# Side-chain changes in a minibinder against methylated-DNA--protein-cysteine methyltransferase

Target, methylated-DNA--protein-cysteine methyltransferase: MTTSTNTSSHTDPTTEPSGTIGLPVASAPVYSTIIDTEIGPVLLNSDGTHLTGLYLDVSEAIDARLHKTFGVDPTPADDLEIFERTKAQLGEYFAGERTRFDLPLAAKGTEFQRQVWQALTQIPYGSTAGYGELAEMLGRPGAARAVGAANGKNPISIIVPCHRVIGADGSMTGYAWGEANKRHLLTLENSL

Starting binder, 91 residues: SEEEMLEKAREYLKENLDKYREKIEKIMEENGIDIDPEELLDMGFEEFADFLADKMYDFFKKKGKADEFDKAYNNGDVEKLKELLEEFLEA

Predicted starting complex, target first:
């Protein structure tokens, strides 16, 4: 990851791994909206400034979990600037016109989870990475299973590209929204 | 399995809640979990278990046992994880 982008522009990096600083911690309030995409409706969350959630399932289970664990009930807010920016950039992404997202992100999660999610953002469009490779980047070479668990709990699908993580044997397992969605995204990105 | 690891940890904490209440509450407070510990063990444990694992890692890293913790988690070694959980909670 540190010198292995598709551009080959990186030399051996310094001793500062890019994945050790995690995504910022999301805080209250939680705003929500539902937008339509090429792969169906998705639920977005925000604190008003950062995108804090993108879920490919718009069921009440997501809101119930936030309430049950953190005592937070999302407030509908369809016209926030962050939601309009997210919708526009997702539209460009699905049209094949955008390969990187430019959105401020934050997430609820453990420090390790947020570090994994930050490391995911470094996997280039059109590339994939292994769980063990990510574990090594994070300075925890024995933690591939923990990385996989964190990857599966990614709160900001697509934009934090957990779909770009595959097994060492090329397996497509472990994607929270199913193998078909993972294959669709990887095919769009010409990574298969 | 991760499911087995979660259930074993949940059962242990439920059986010993009075003993470890203050430590559990501190972890909950530090991570913005705003429900009762009893309620947490009944309905919110999955997310708490992630924060608990993070605190355990930090604890064992300071003791030079980070690799031992990661190996137990990576291998799904439920009995070893229970031993490490006990050590963490007793400290």

The binder's third helix lay across target Arg65, Thr69, Phe70, Gly109 to Gln113 and Lys153, while its fourth met target Arg140 and Ala143 to Ala146. All structures and effects on binding were computed, not measured. Each variant was made from and compared with the current lead, initially the starting binder. Residues below are the binder's unless assigned to the target.

## Asp70 to Tyr, Asn74 to Glu

With Asp70 to Tyr and Asn74 to Glu, predicted binding got far worse, and no reliable complex emerged. In helix 4, Asp70 had formed a salt bridge with target Arg140, and Asn74 had hydrogen-bonded to the backbone of target Arg145. Tyrosine lacks the charge and glutamate is longer than asparagine, so either could have been responsible.

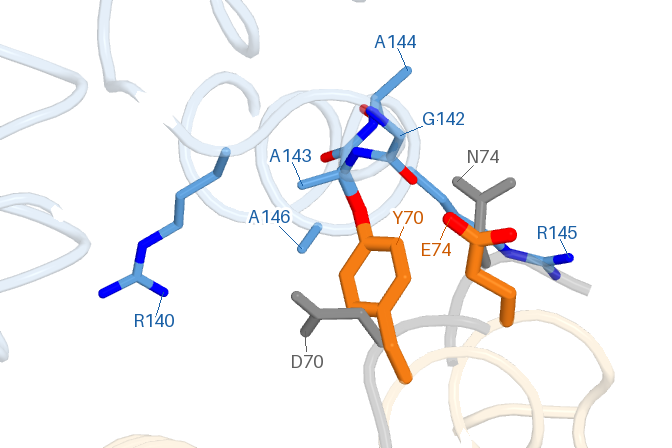
Asp70 to Tyr and Asn74 to Glu near target Arg140 and Arg145, with old side chains gray, new ones orange and target residues blue. Here and below, any dashes link polar atoms that lie close in one sampled model; a bond that most other predictions lack is treated as absent in the text.

## Glu2 to Arg, Asn31 to Gln, Glu47 to Phe, Asp54 to Glu

Given these four changes, the binder was expected to bind far less strongly and could not be placed with confidence. Phenylalanine could not keep Glu47's salt bridge to target Arg65, and Arg2 put a positive charge where Glu2 had grazed target Arg145. Neither effect was separable from the milder changes at 31 and 54.

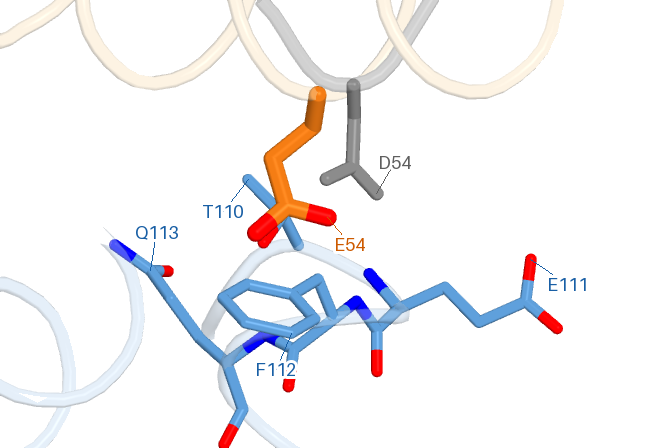
Asp54 to Glu, overlaid on the earlier pose, beside target Thr110 to Gln113.

## Asp50 to Met

Predicted binding strength for the Asp50 to Met variant was far below that of the current lead, with no dependable binding geometry. From helix 3, Asp50 had hydrogen-bonded to target Gln113 and paired with target Lys153. An uncharged, hydrophobic methionine probably served neither partner.

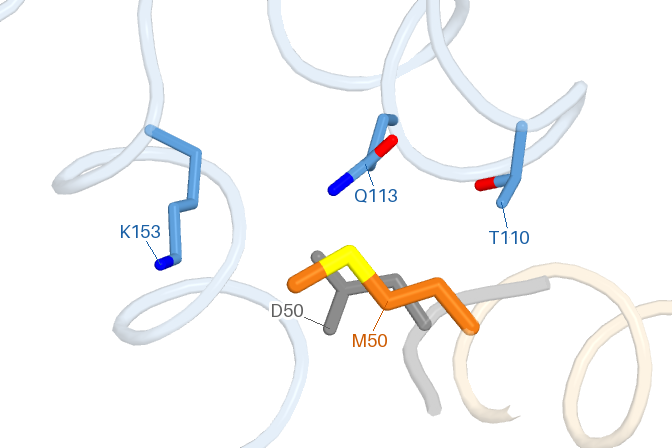
Asp50 to Met beside target Thr110, Gln113 and Lys153.

## Glu47 to Trp

When the binder took on Glu47 to Trp, the modelled result was a large loss of binding and an uncertain complex. This helix 3 glutamate had made a salt bridge to target Arg65 and a hydrogen bond to target Thr69. Lost charge or the bulk of the indole ring could explain the result.

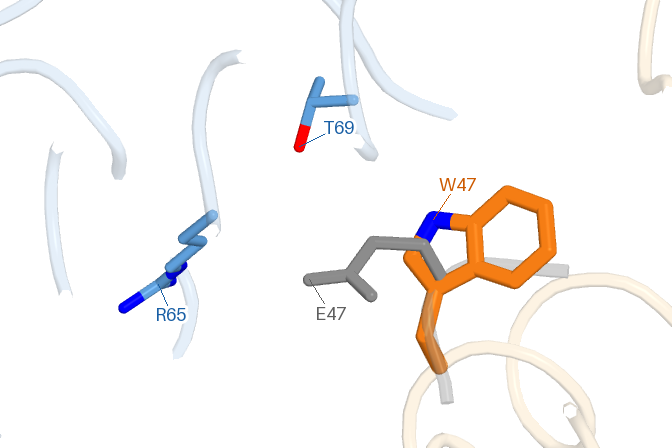
Glu47 to Trp beside target Arg65 and Thr69.

## Ile33 to Arg, Glu46 to Gln, Phe51 to Leu, Tyr57 to Gln

For this combination, the predicted outcome was a large loss of affinity, without a trustworthy placement. Phe51 had rested against target Phe70, Gly109 and Thr110, and Tyr57 against target Arg140. Removing both rings may have cost packing, although Ile33 and Glu46, which brushed target Thr69 and Lys153 respectively, could also have mattered.

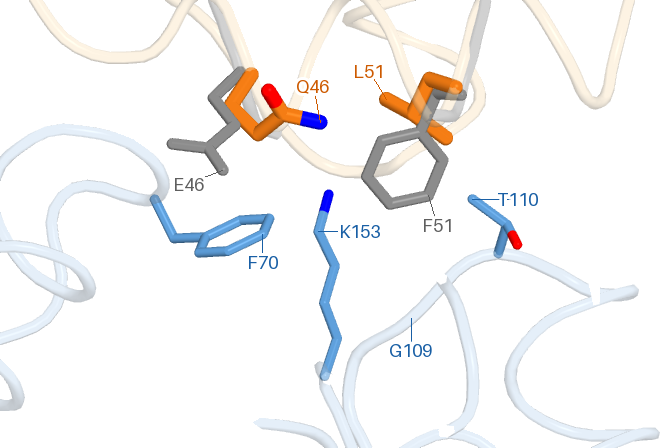
Phe51 to Leu and Glu46 to Gln, overlaid on the earlier pose, near target Phe70, Thr110 and Lys153.

## Gly32 to Ile

Following Gly32 to Ile, the model showed severely impaired binding and no settled complex. Gly32 had made no lasting target contact, so contacts did not explain this. Its loop may need a backbone shape that glycine allows and branched isoleucine resists.

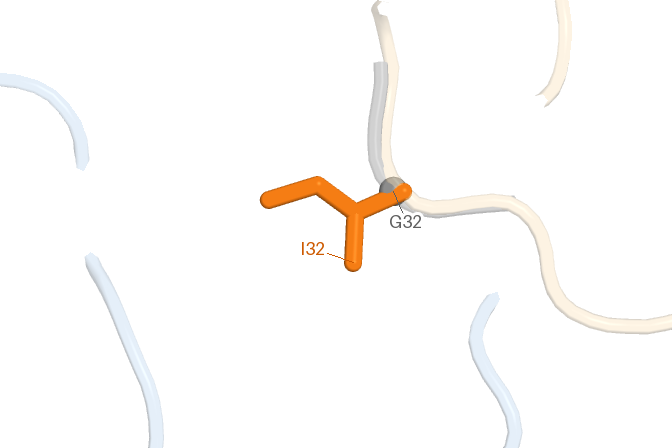
Gly32 to Ile, overlaid on the earlier pose, with no target residue close enough to draw.

## Lys62 to Glu, Asp67 to Ser, Leu85 to Ala, Ala91 to Ser

With these changes, computed binding got far worse and the binder's position became unreliable. None of the original residues had consistently touched the target. The cause may have been indirect, such as looser packing of helix 5 after Leu85 was shortened.

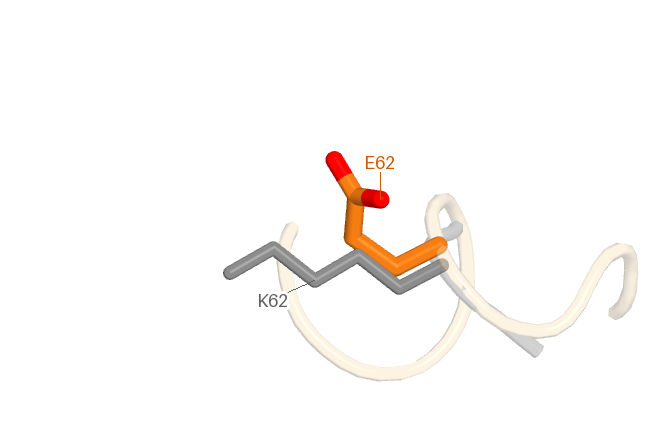
Lys62 to Glu, overlaid on the earlier pose, with no target residue close enough to draw.

## Asp70 to Glu

Carrying Asp70 to Glu alone, the binder was predicted to bind far less strongly, in no well-defined orientation. The charge was preserved but moved outward by one methylene. Aspartate's shorter reach apparently suited the space beside target Arg140 and Ala143.

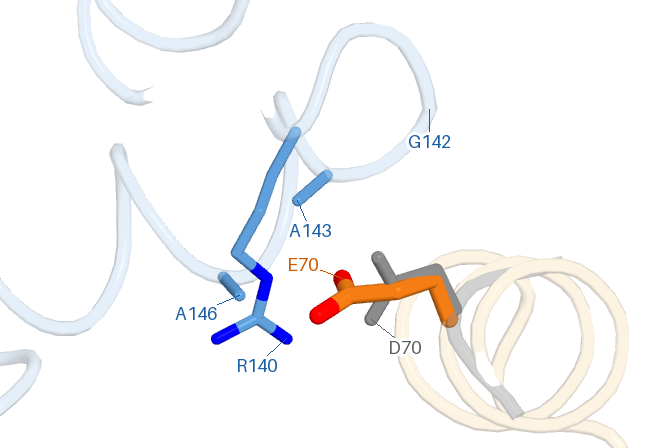
Asp70 to Glu, overlaid on the earlier pose, near target Arg140 and Ala143.

## Met43 to Phe, Tyr57 to His

Modelled binding for the Met43 to Phe and Tyr57 to His variant was weaker than for the current lead, and its placement was doubtful. Loop residue Met43 had lain against target Lys68 and made a backbone hydrogen bond to it. A rigid ring there, or a smaller ring against target Arg140 at position 57, may have fitted less well.

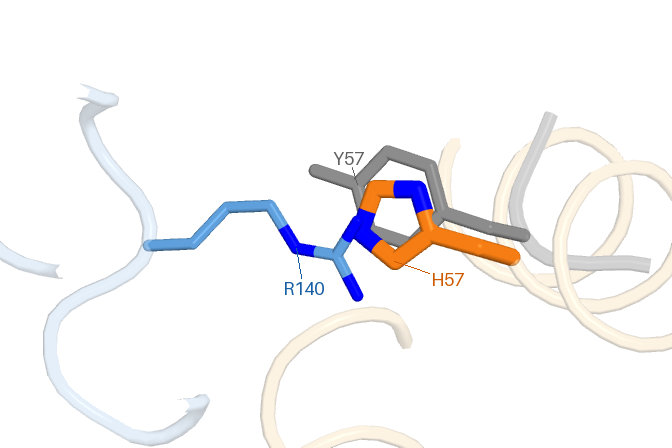
Tyr57 to His beside target Arg140.

## Met43 to Asp, Asp70 to Ser

Introducing Met43 to Asp and Asp70 to Ser brought a large predicted loss of binding, with no credible complex. Serine could not keep the salt bridge to target Arg140, and aspartate offered target Lys68 less nonpolar surface than methionine had. Their shares were unresolved.

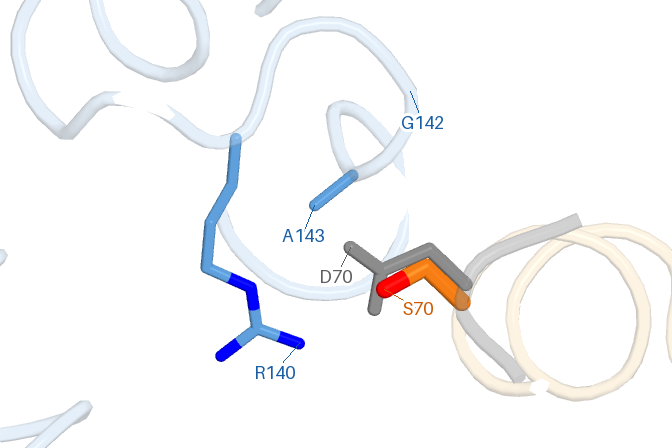
Asp70 to Ser, overlaid on the earlier pose, near target Arg140 and Ala143.

## Tyr73 to Leu

For Tyr73 to Leu, the predicted outcome was little change in affinity, and the current lead was kept. The helix 4 tyrosine had rested on target Arg145 and Ala146, whereas leucine made no persistent contact. That packing therefore seemed to contribute little.

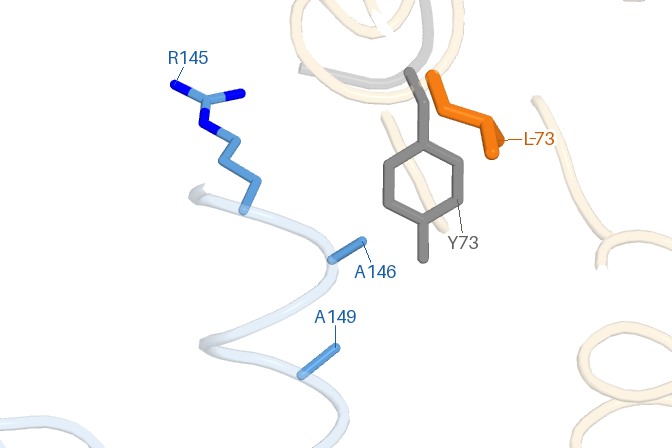
Tyr73 to Leu near target Arg145, Ala146 and Ala149.

## Ile35 to Glu, Glu46 to Ser

Following Ile35 to Glu and Glu46 to Ser, the modelled complex showed greatly impaired binding and an uncertain arrangement. The original residues had only skimmed target Lys68 and Lys153, respectively. A charge at a hydrophobic loop position, or the loss of an acid near the target's Lys153, might have been the cause.

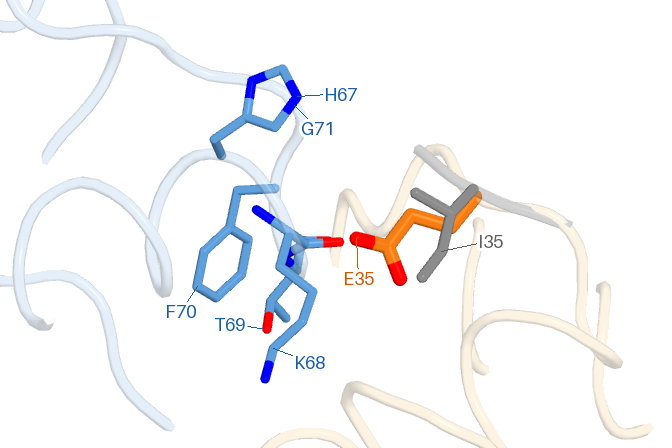
Ile35 to Glu, overlaid on the earlier pose, near target His67 to Gly71.

## Asp70 to Glu, Gly76 to Asn

With Asp70 to Glu and Gly76 to Asn, predicted binding got far worse, again without a reliable complex. Glu70 alone had already done this, so little could be learned about asparagine at 76, a loop position that had just reached target Arg145.

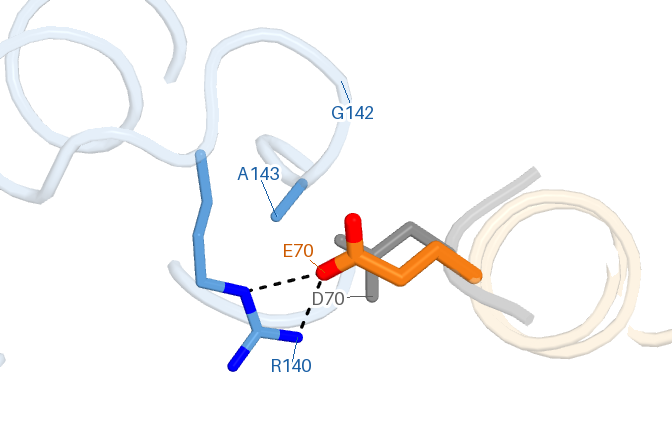
Asp70 to Glu near target Arg140, Gly142 and Ala143.

## Glu2 to Asp

Changed from Glu2 to Asp, the binder was predicted to bind more strongly, and this variant became the current lead. At the start of helix 1, glutamate had only grazed target Arg145 and Ala149, whereas aspartate formed a salt bridge with that arginine. The shorter side chain presumably positioned the same charge better.

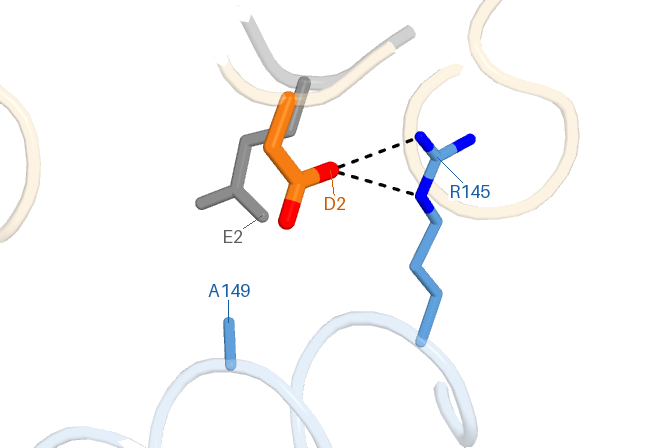
Glu2 to Asp near target Arg145 and Ala149.

## Lys8 to Glu, Lys14 to Arg, Asp54 to Glu, Asn74 to Asp

Computed binding strength for this variant was higher than for the current lead, and all four changes were carried forward. Glu54 kept Asp54's hydrogen bonds to the backbone of target Glu111 and Phe112, and extended its packing from target Thr110 to Glu111. Asp74 hydrogen-bonded to the backbone of target Ala144 as well as Arg145. Both sites lie at the starts of target helices, where exposed backbone NH groups suit carboxylates.

Elsewhere, Glu47 gained contact with target Phe70, and Asp58 no longer sat close to the like charge of target Glu111. Positions 8 and 14 remained off the interface, making 54 and 74 the likelier contributors, though neither was isolated.

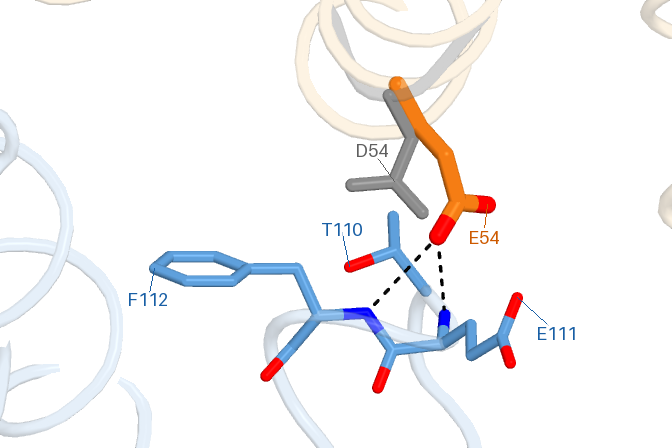
Asp54 to Glu beside target Thr110, Glu111 and Phe112.

## Asp2 to Glu, Glu54 to Asp, Tyr73 to Phe, Asp74 to Asn

When the binder took on these changes, three of them reversions, the result was a large predicted loss of binding. Glu2 lost the salt bridge to target Arg145, while Asp54 and Asn74 lost hydrogen bonds to the backbone of target Phe112 and Ala144, respectively. Asp58 again approached target Glu111. Phe73 packed as tyrosine had, so the reversions were the more plausible cause.

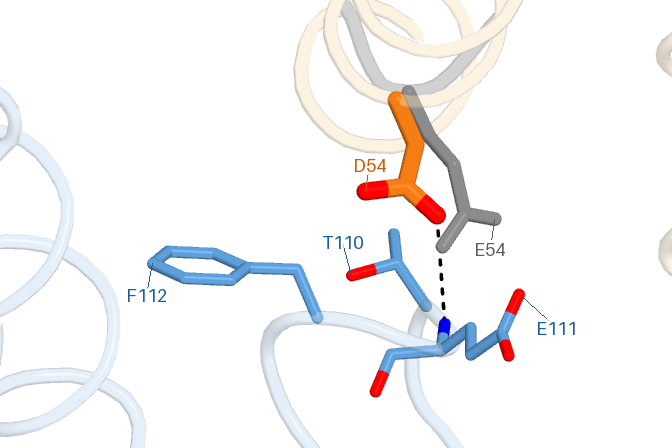
Glu54 to Asp beside target Thr110, Glu111 and Phe112.

## Asn31 to Tyr, Gly76 to Leu

For Asn31 to Tyr and Gly76 to Leu, the predicted outcome was a gain of affinity, making this the current lead. In helix 1, Asn31 had merely brushed target Phe70. Tyr31 lay against target Phe70 and Lys108 to Thr110, hydrogen-bonding to the backbone of target Thr110 and, through its own backbone, to target Lys108. Leu76 settled against target Arg145.

Phe51 gave up target Phe70 and Gly109, Asp34 gained contact with target Phe70 and Gly71, and Glu54 added a hydrogen bond to target Thr110. Both larger side chains probably filled unused space, but their contributions were not separated.

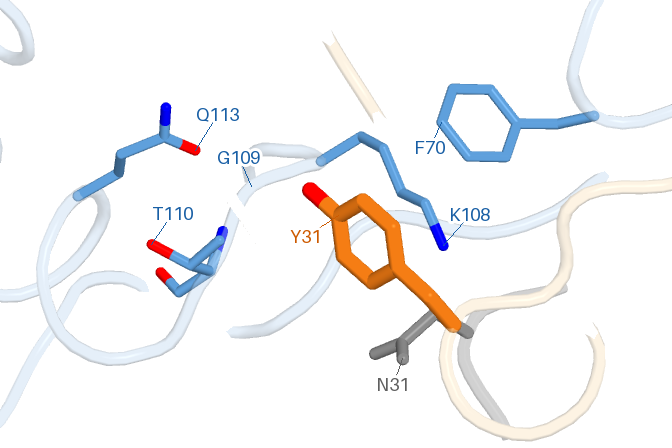
Asn31 to Tyr beside target Phe70, Lys108, Gly109 and Thr110.

## Ile33 to Thr, Glu46 to Lys, Asp50 to Tyr, Asp74 to Glu

Following these changes, the model showed severely impaired binding and no dependable complex. Glu46 and Asp50 had both formed salt bridges with target Lys153, and their replacements removed both acids and added a like charge. Thr33 offered less nonpolar surface to target Thr69 and Phe70, and Glu74 may have overreached the backbone of target Ala144 and Arg145. No single cause was established.

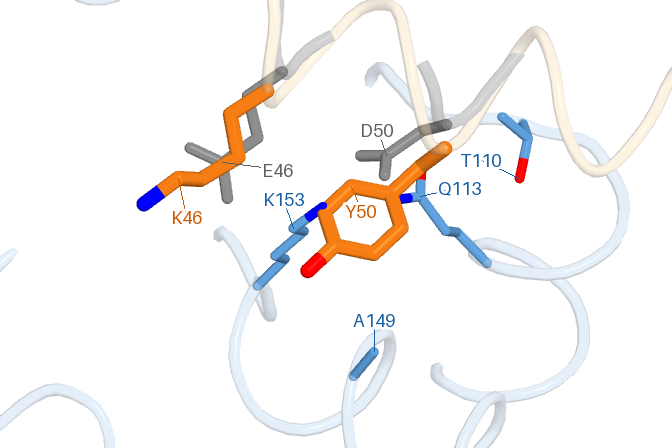
Asp50 to Tyr and Glu46 to Lys, overlaid on the earlier pose, near target Gln113 and Lys153.

## The final design and the target's preferences

The best design combined Glu2 to Asp, Lys8 to Glu, Lys14 to Arg, Asn31 to Tyr, Asp54 to Glu, Asn74 to Asp and Gly76 to Leu. It was predicted to bind far better than the starting binder, with a confidently modelled interface.

Final binder: SDEEMLEEAREYLRENLDKYREKIEKIMEEYGIDIDPEELLDMGFEEFADFLAEKMYDFFKKKGKADEFDKAYDNLDVEKLKELLEEFLEA

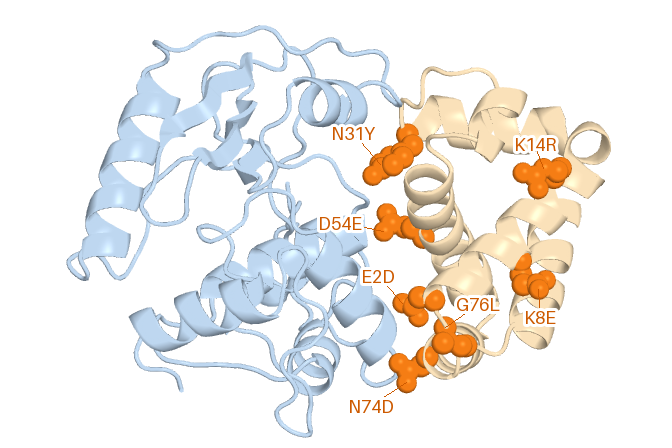
The final complex, with the target pale blue, the binder pale orange and side chains differing from the start as orange spheres.

The predictions favored acids of the right length facing the target's basic residues: Asp2 at target Arg145, Asp70 at target Arg140, and Asp50, accompanied by Glu46, at target Lys153. With less certain individual credit, they favored Glu54 and Asp74 against exposed target backbone, Tyr31 over target Phe70 and Lys108 to Thr110, and Leu76 against target Arg145. Ile33, Ile35, Met43, Phe51 and Tyr57 supplied further packing, while position 73 tolerated leucine.

The predictions argued against lengthening Asp70, replacing Glu47 or Asp50 with large hydrophobic residues, and putting a branched side chain in place of Gly32, even though that glycine made no lasting contact with the target.